Interviewer: A loop tryptophan stands out at this site on a DUF4406 domain-containing protein, with a proline, a glycine and a phenylalanine nearby.

The target sequence is: MNRKPTIYVAGPMRGFENYNYPAFDRCSRVLRDQGWQVINPAELDRDAGKPTSTSYDFDPDNNYEDHEFMRNALKRDMVAICDDCTAIYMMSGWEKSKGANAELALARALGIKVFYEAPLPK

The starting nanobody is: DVQLQESGGGLVQAGGSLRLSCAASGSISDLSSIGWWRQAPGKEREFVARILWDGSTKLADSVKGRFTISIDSAENTLALQMNRLKPEDTAVYYCFALTDDEYWGQGTQVTVSS

How do they meet?

Designer: All structures and effects here come from computation, not from experiment. Numbering is sequential along each chain, without an antibody scheme. The binder's CDR3 loop faces that tryptophan, target Trp36, and the strand bearing Lys113 and Phe115. CDR1, CDR2 and framework residues meet the target's N-terminal stretch and a helix carrying Asp33 and Gln34.

Interviewer: My claim is that Ser33 to Tyr, in CDR1, makes a better binder. Agree or disagree?

Designer: Disagree; it is predicted to bind far worse than the start. Serine hydrogen bonds to the backbone of target Gln34, and with tyrosine no reliable pose emerges. The much longer side chain probably cannot reproduce that close bond.

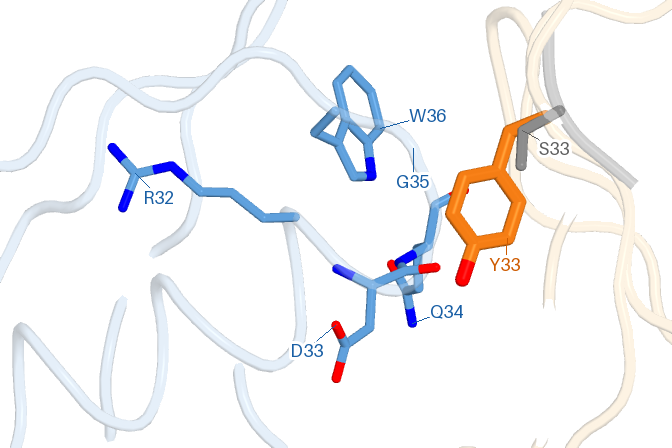
Ser33 to Tyr is overlaid on the earlier pose, with the old side chain gray, the new one orange and target Arg32 through Trp36 blue. Throughout, dashed lines are the polar contacts of just the one model drawn; the description keeps to bonds found in a majority of the models.

Interviewer: Which way does Leu98 to Asn, in CDR3, shift affinity?

Designer: Downward; predicted affinity drops sharply. Leucine rests against target Pro5, Gly35 and Trp36, and the variant cannot be placed with confidence. A polar amide likely suits that largely nonpolar patch poorly.

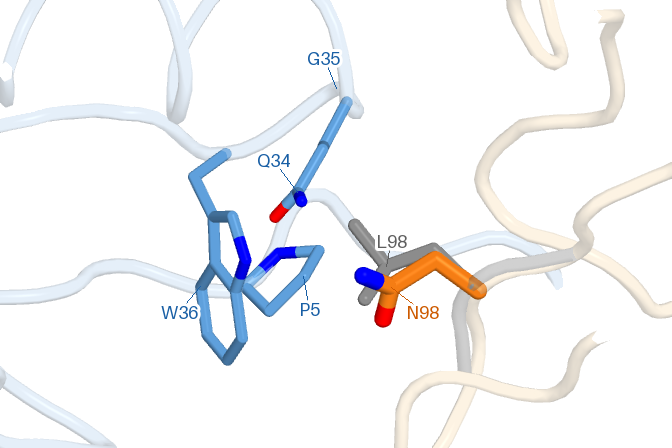
Leu98 to Asn is laid onto the earlier pose beside target Pro5, Gly35 and Trp36.

Interviewer: Before I order Arg50 to Phe, in CDR2, does it hurt binding?

Designer: Yes, predicted binding suffers badly. Arginine only grazes target Arg32 and Asp33, yet replacing it leaves the pose uncertain. Those faint contacts don't explain the loss.

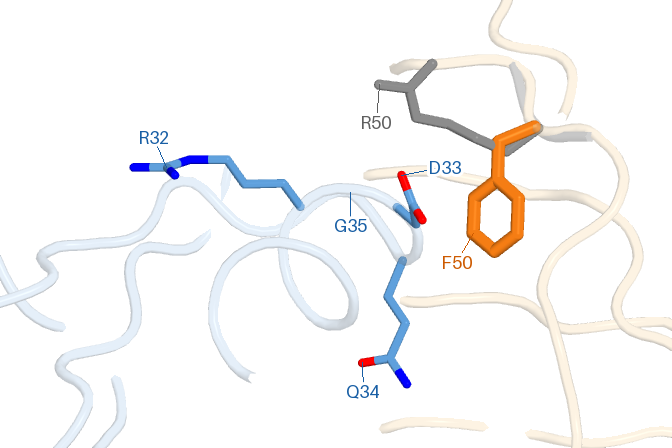
Arg50 to Phe is overlaid on the earlier pose near target Arg32 and Asp33.

Interviewer: I claim that Trp53 to Asp in CDR2, with Glu102 to Gln in CDR3, beats the start. Agreed?

Designer: Agreed, it is predicted to bind better. Position 53 gives up its packing against target Arg3 and Lys4 and has no lasting contact. Gln102 stays against target Phe115, while its hydrogen bond moves from target Trp36 to Gln34. A neutral residue may suit those aromatic surroundings, but neither mutation can take the credit alone. Both carry forward in the best design so far.

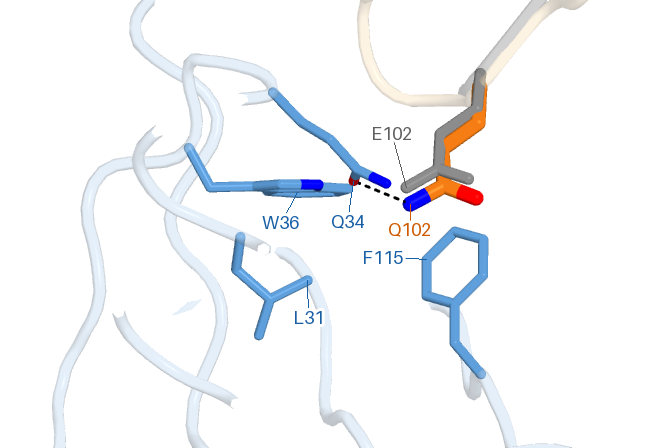
Glu102 to Gln is shown with target Gln34, Trp36 and Phe115.

Interviewer: From there, where does Gln102 to Met move affinity?

Designer: Upward; computed affinity rises. Methionine loses the hydrogen bond to target Gln34 but lies against both Trp36 and Phe115, and binder Asp101 now reaches target Phe115 too. A flexible hydrophobic chain probably fits those rings better than an amide. Met102 joins Asp53 in the best design so far.

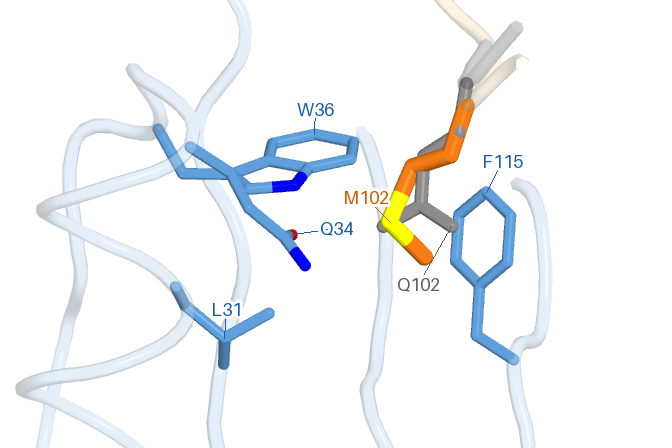
Gln102 to Met appears beside target Gln34, Trp36 and Phe115.

Interviewer: Would ordering Asp101 to Met with Met102 to Leu, both in CDR3, cost me binding?

Designer: Yes, a large loss is predicted, with no dependable pose. The pair removes the aspartate that forms a salt bridge with target Lys113 and reshapes the residue against target Trp36 and Phe115. Either could be responsible.

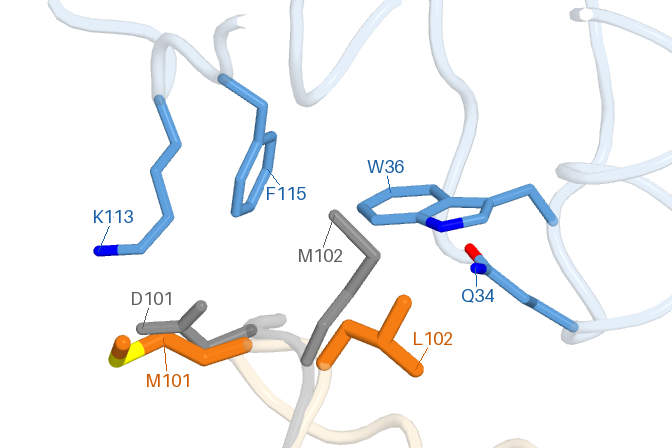
Asp101 to Met and Met102 to Leu are overlaid on the earlier pose near target Trp36, Lys113 and Phe115.

Interviewer: Suppose I say Ser33 to Pro, with Phe96 to Val in CDR3, improves on the best design so far.

Designer: I disagree; modelled binding is much worse, and the placement is unreliable. Proline has no hydroxyl to offer the backbone of target Gln34, and valine lacks the ring that leans on that same residue. This step cannot separate the two effects.

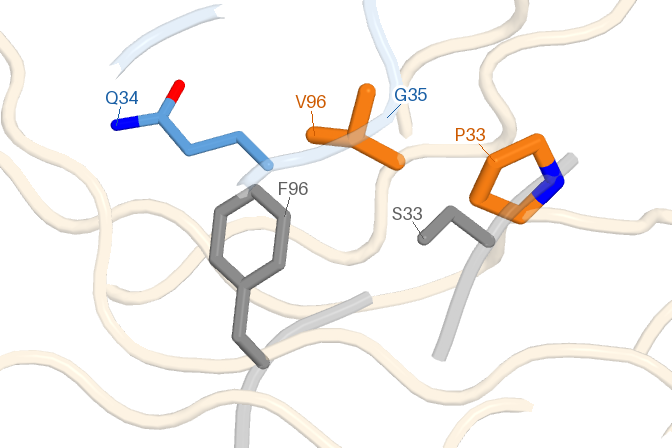
Ser33 to Pro and Phe96 to Val are shown with target Gln34 and Gly35.

Interviewer: Predict the direction for Leu52 to Lys, in CDR2.

Designer: Steeply downward in expected affinity. Both side chains merely brush target Gly35. Elsewhere, binder Met102 trades target Trp36 for Gln34, and binder Asp101 loses target Phe115, so the cost may be indirect, through a shift in CDR3.

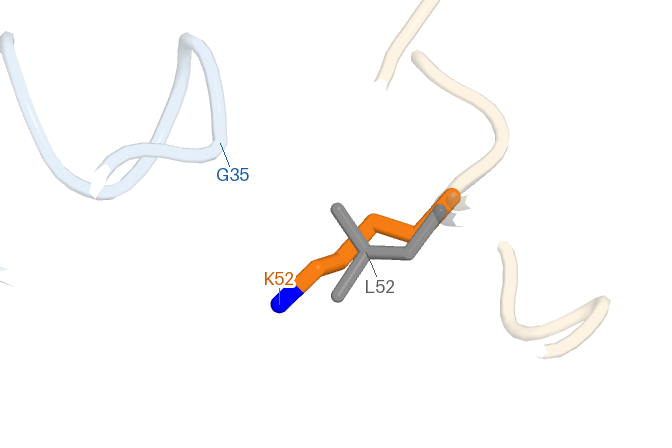
Leu52 to Lys is shown near target Gly35.

Interviewer: Is there harm in ordering Ser32 to Ala, in CDR1, with Leu52 to Gly?

Designer: Yes, computed binding is far weaker. Alanine keeps serine's contact with target Pro5, while glycine loses the light touch on target Gly35. Binder Arg50 gains a hydrogen bond to the backbone of target Asp33, but binder Asp101 leaves target Phe115. Glycine may loosen CDR2, though the contacts don't settle the cause.

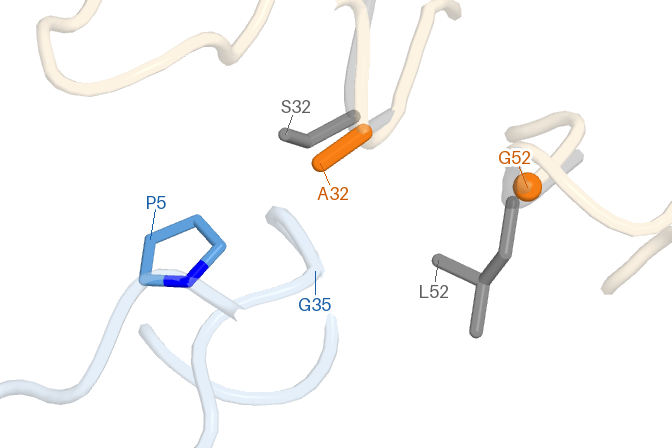
Ser32 to Ala and Leu52 to Gly appear with target Pro5 and Gly35.

Interviewer: Arg50 to Tyr with Phe96 to Tyr gives a better binder. Agree or disagree?

Designer: Disagree; it is predicted to be far worse, with no trustworthy pose. Arg50 only skims target Arg32, Asp33 and Gly35, while Phe96 sits against target Gln34. An aromatic at 50 already fares badly in the starting design, so the added hydroxyl at 96 need not be the cause.

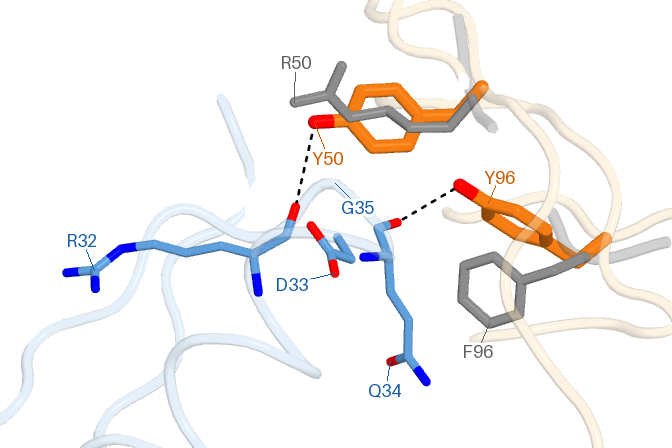
Arg50 to Tyr and Phe96 to Tyr are shown with target Arg32 through Gly35.

Interviewer: Up or down for Leu98 to Asp?

Designer: Down; predicted affinity falls a long way, and no convincing arrangement emerges. Burying a charge against target Pro5, Gly35 and Trp36 probably costs too much, since it must shed water without finding a charged partner.

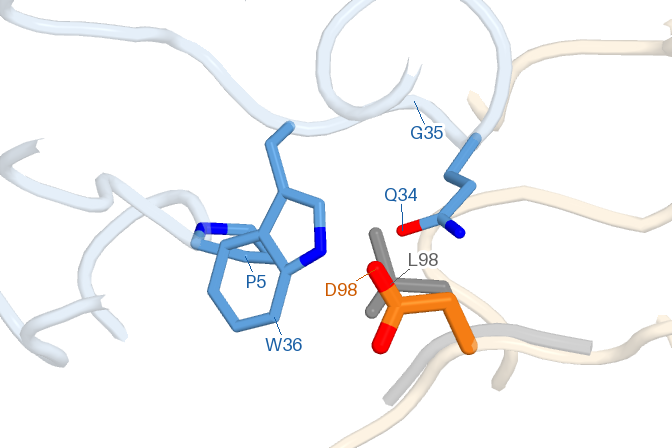
Leu98 to Asp is laid onto the earlier pose beside target Pro5, Gly35 and Trp36.

Interviewer: Before Thr99 to Asp with Met102 to Glu goes on the order sheet, does this CDR3 pair hurt?

Designer: Yes, modelled binding suffers greatly. Position 99 hardly reaches target Pro5 either way. Glu102 still lies against target Trp36 and Phe115 and even hydrogen bonds to the tryptophan, but binder Asp101 loses target Phe115. Two extra negative charges around Asp101 may strain the loop; the new bond evidently doesn't compensate.

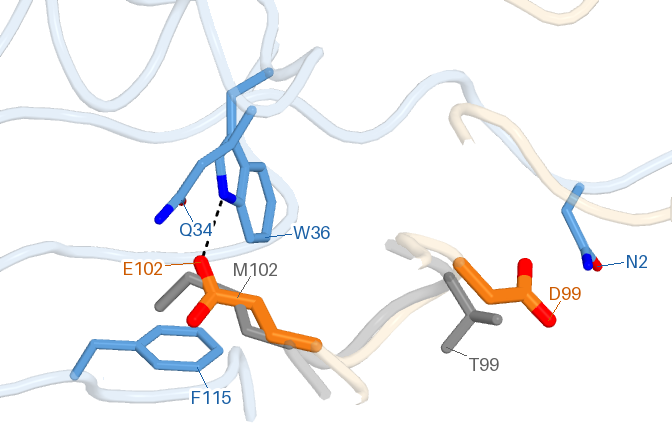
Thr99 to Asp and Met102 to Glu appear with target Asn2, Gln34, Trp36 and Phe115.

Interviewer: My claim is that Ser33 to Arg with Leu98 to Ile beats the best design so far.

Designer: I disagree; it is expected to bind far worse, and its pose is uncertain. A long, charged chain replaces the small serine bonded to the backbone of target Gln34. Isoleucine stays hydrophobic but branches closer to the backbone than leucine, which may spoil the fit against target Pro5, Gly35 and Trp36. The blame could lie with either.

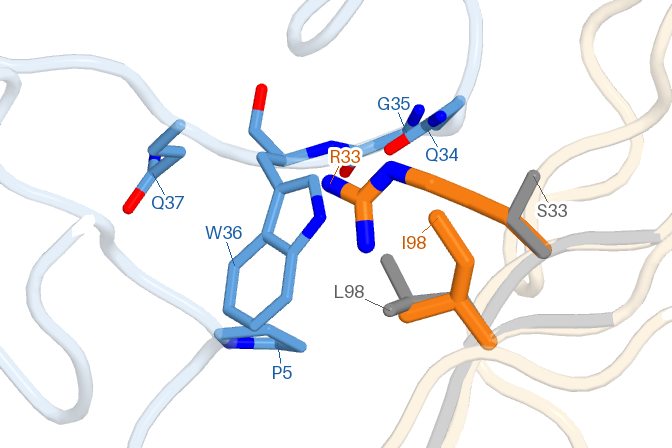
Ser33 to Arg and Leu98 to Ile are overlaid on the earlier pose near target Pro5, Gln34, Gly35 and Trp36.

Interviewer: In which direction does Leu98 to Val take affinity?

Designer: Downward, by a large predicted margin. Valine keeps target Pro5 and Trp36 but touches Gln34 in place of Gly35. That suggests hydrophobicity is not enough, and leucine's reach and shape matter too.

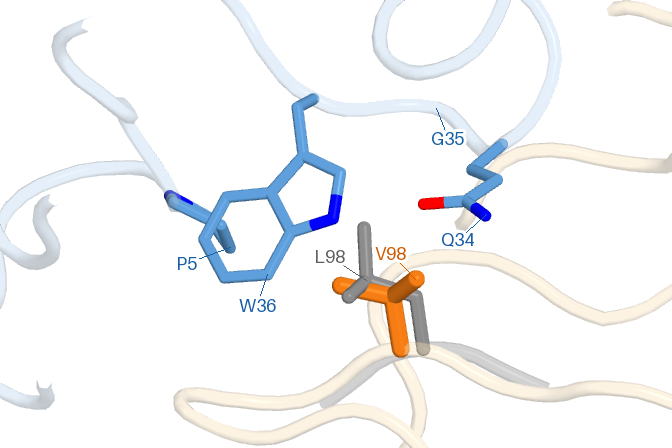
Leu98 to Val is shown with target Pro5, Gln34, Gly35 and Trp36.

Interviewer: If I order Ser32 to Asn with Ser33 to Arg, does binding suffer?

Designer: Yes, computed binding is weaker. Asn32 loses serine's contact with target Pro5. Arg33 reaches that proline, lies against target Gly35 and hydrogen bonds to its backbone instead of Gln34's. It also brings a positive charge near target Lys4, and binder Asp101 leaves target Phe115. Repulsion may offset the new contacts, though neither mutation is isolated here.

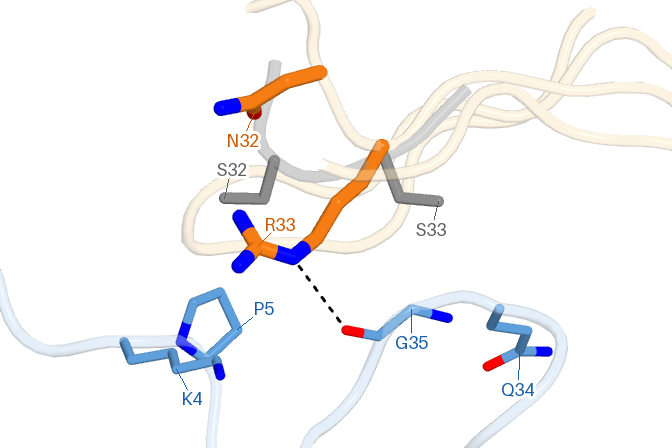
Ser32 to Asn and Ser33 to Arg appear with target Lys4, Pro5, Gln34 and Gly35.

Interviewer: I claim Asp101 to Glu makes a better binder. Agree or disagree?

Designer: Disagree; predicted binding is far worse. Glutamate keeps the salt bridge with target Lys113 but loses Phe115. Binder Met102 slips from target Trp36 to Gln34, and binder Trp37 loses target Asp33. The extra carbon probably preserves the charge pair at the expense of the surrounding fit.

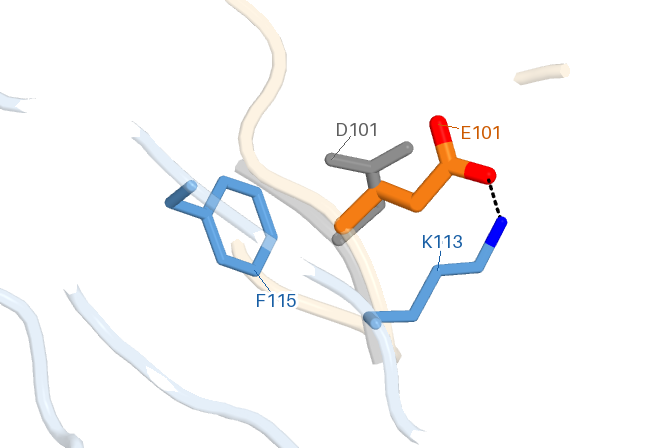
Asp101 to Glu is shown with target Lys113 and Phe115.

Interviewer: Which design is best overall?

Designer: The one carrying Trp53 to Asp and Glu102 to Met. It is predicted to bind far better than the start, with moderate confidence in the modelled interface.

Its sequence is: DVQLQESGGGLVQAGGSLRLSCAASGSISDLSSIGWWRQAPGKEREFVARILDDGSTKLADSVKGRFTISIDSAENTLALQMNRLKPEDTAVYYCFALTDDMYWGQGTQVTVSS

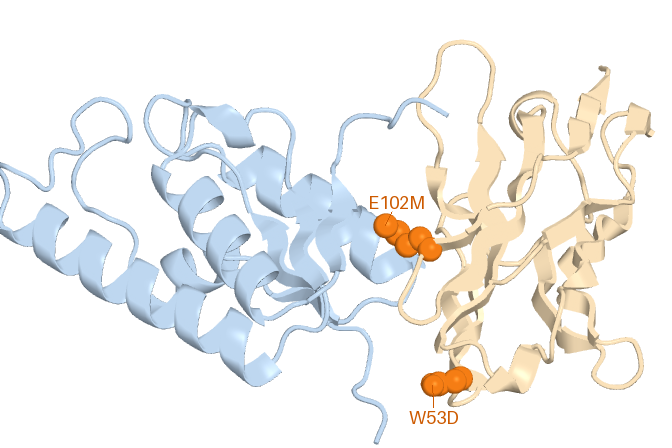
The whole final complex has the target in pale blue and the binder in pale orange, with binder Asp53 and Met102 as orange spheres.

Interviewer: What does this target want from a binder?

Designer: The predictions favor a closely fitted CDR3: leucine at 98 against target Pro5, Gly35 and Trp36, a short acid at 101 paired with target Lys113, and a flexible, hydrophobic methionine at 102 across target Trp36 and Phe115. They also favor a small hydrogen-bonding serine at binder position 33 for the backbone of target Gln34. Binder Trp37, Phe47 and Phe96 lay aromatic rings along the target helix, while binder Lys58 pairs with target Asp33. A large ring at binder position 53 appears dispensable.

They argue against polar or shorter side chains at binder position 98, bulk at 33, a longer acid at 101 and, less certainly, negative charge at 102. They also favor leaving binder Arg50 and Leu52 alone, however lightly those residues meet the target.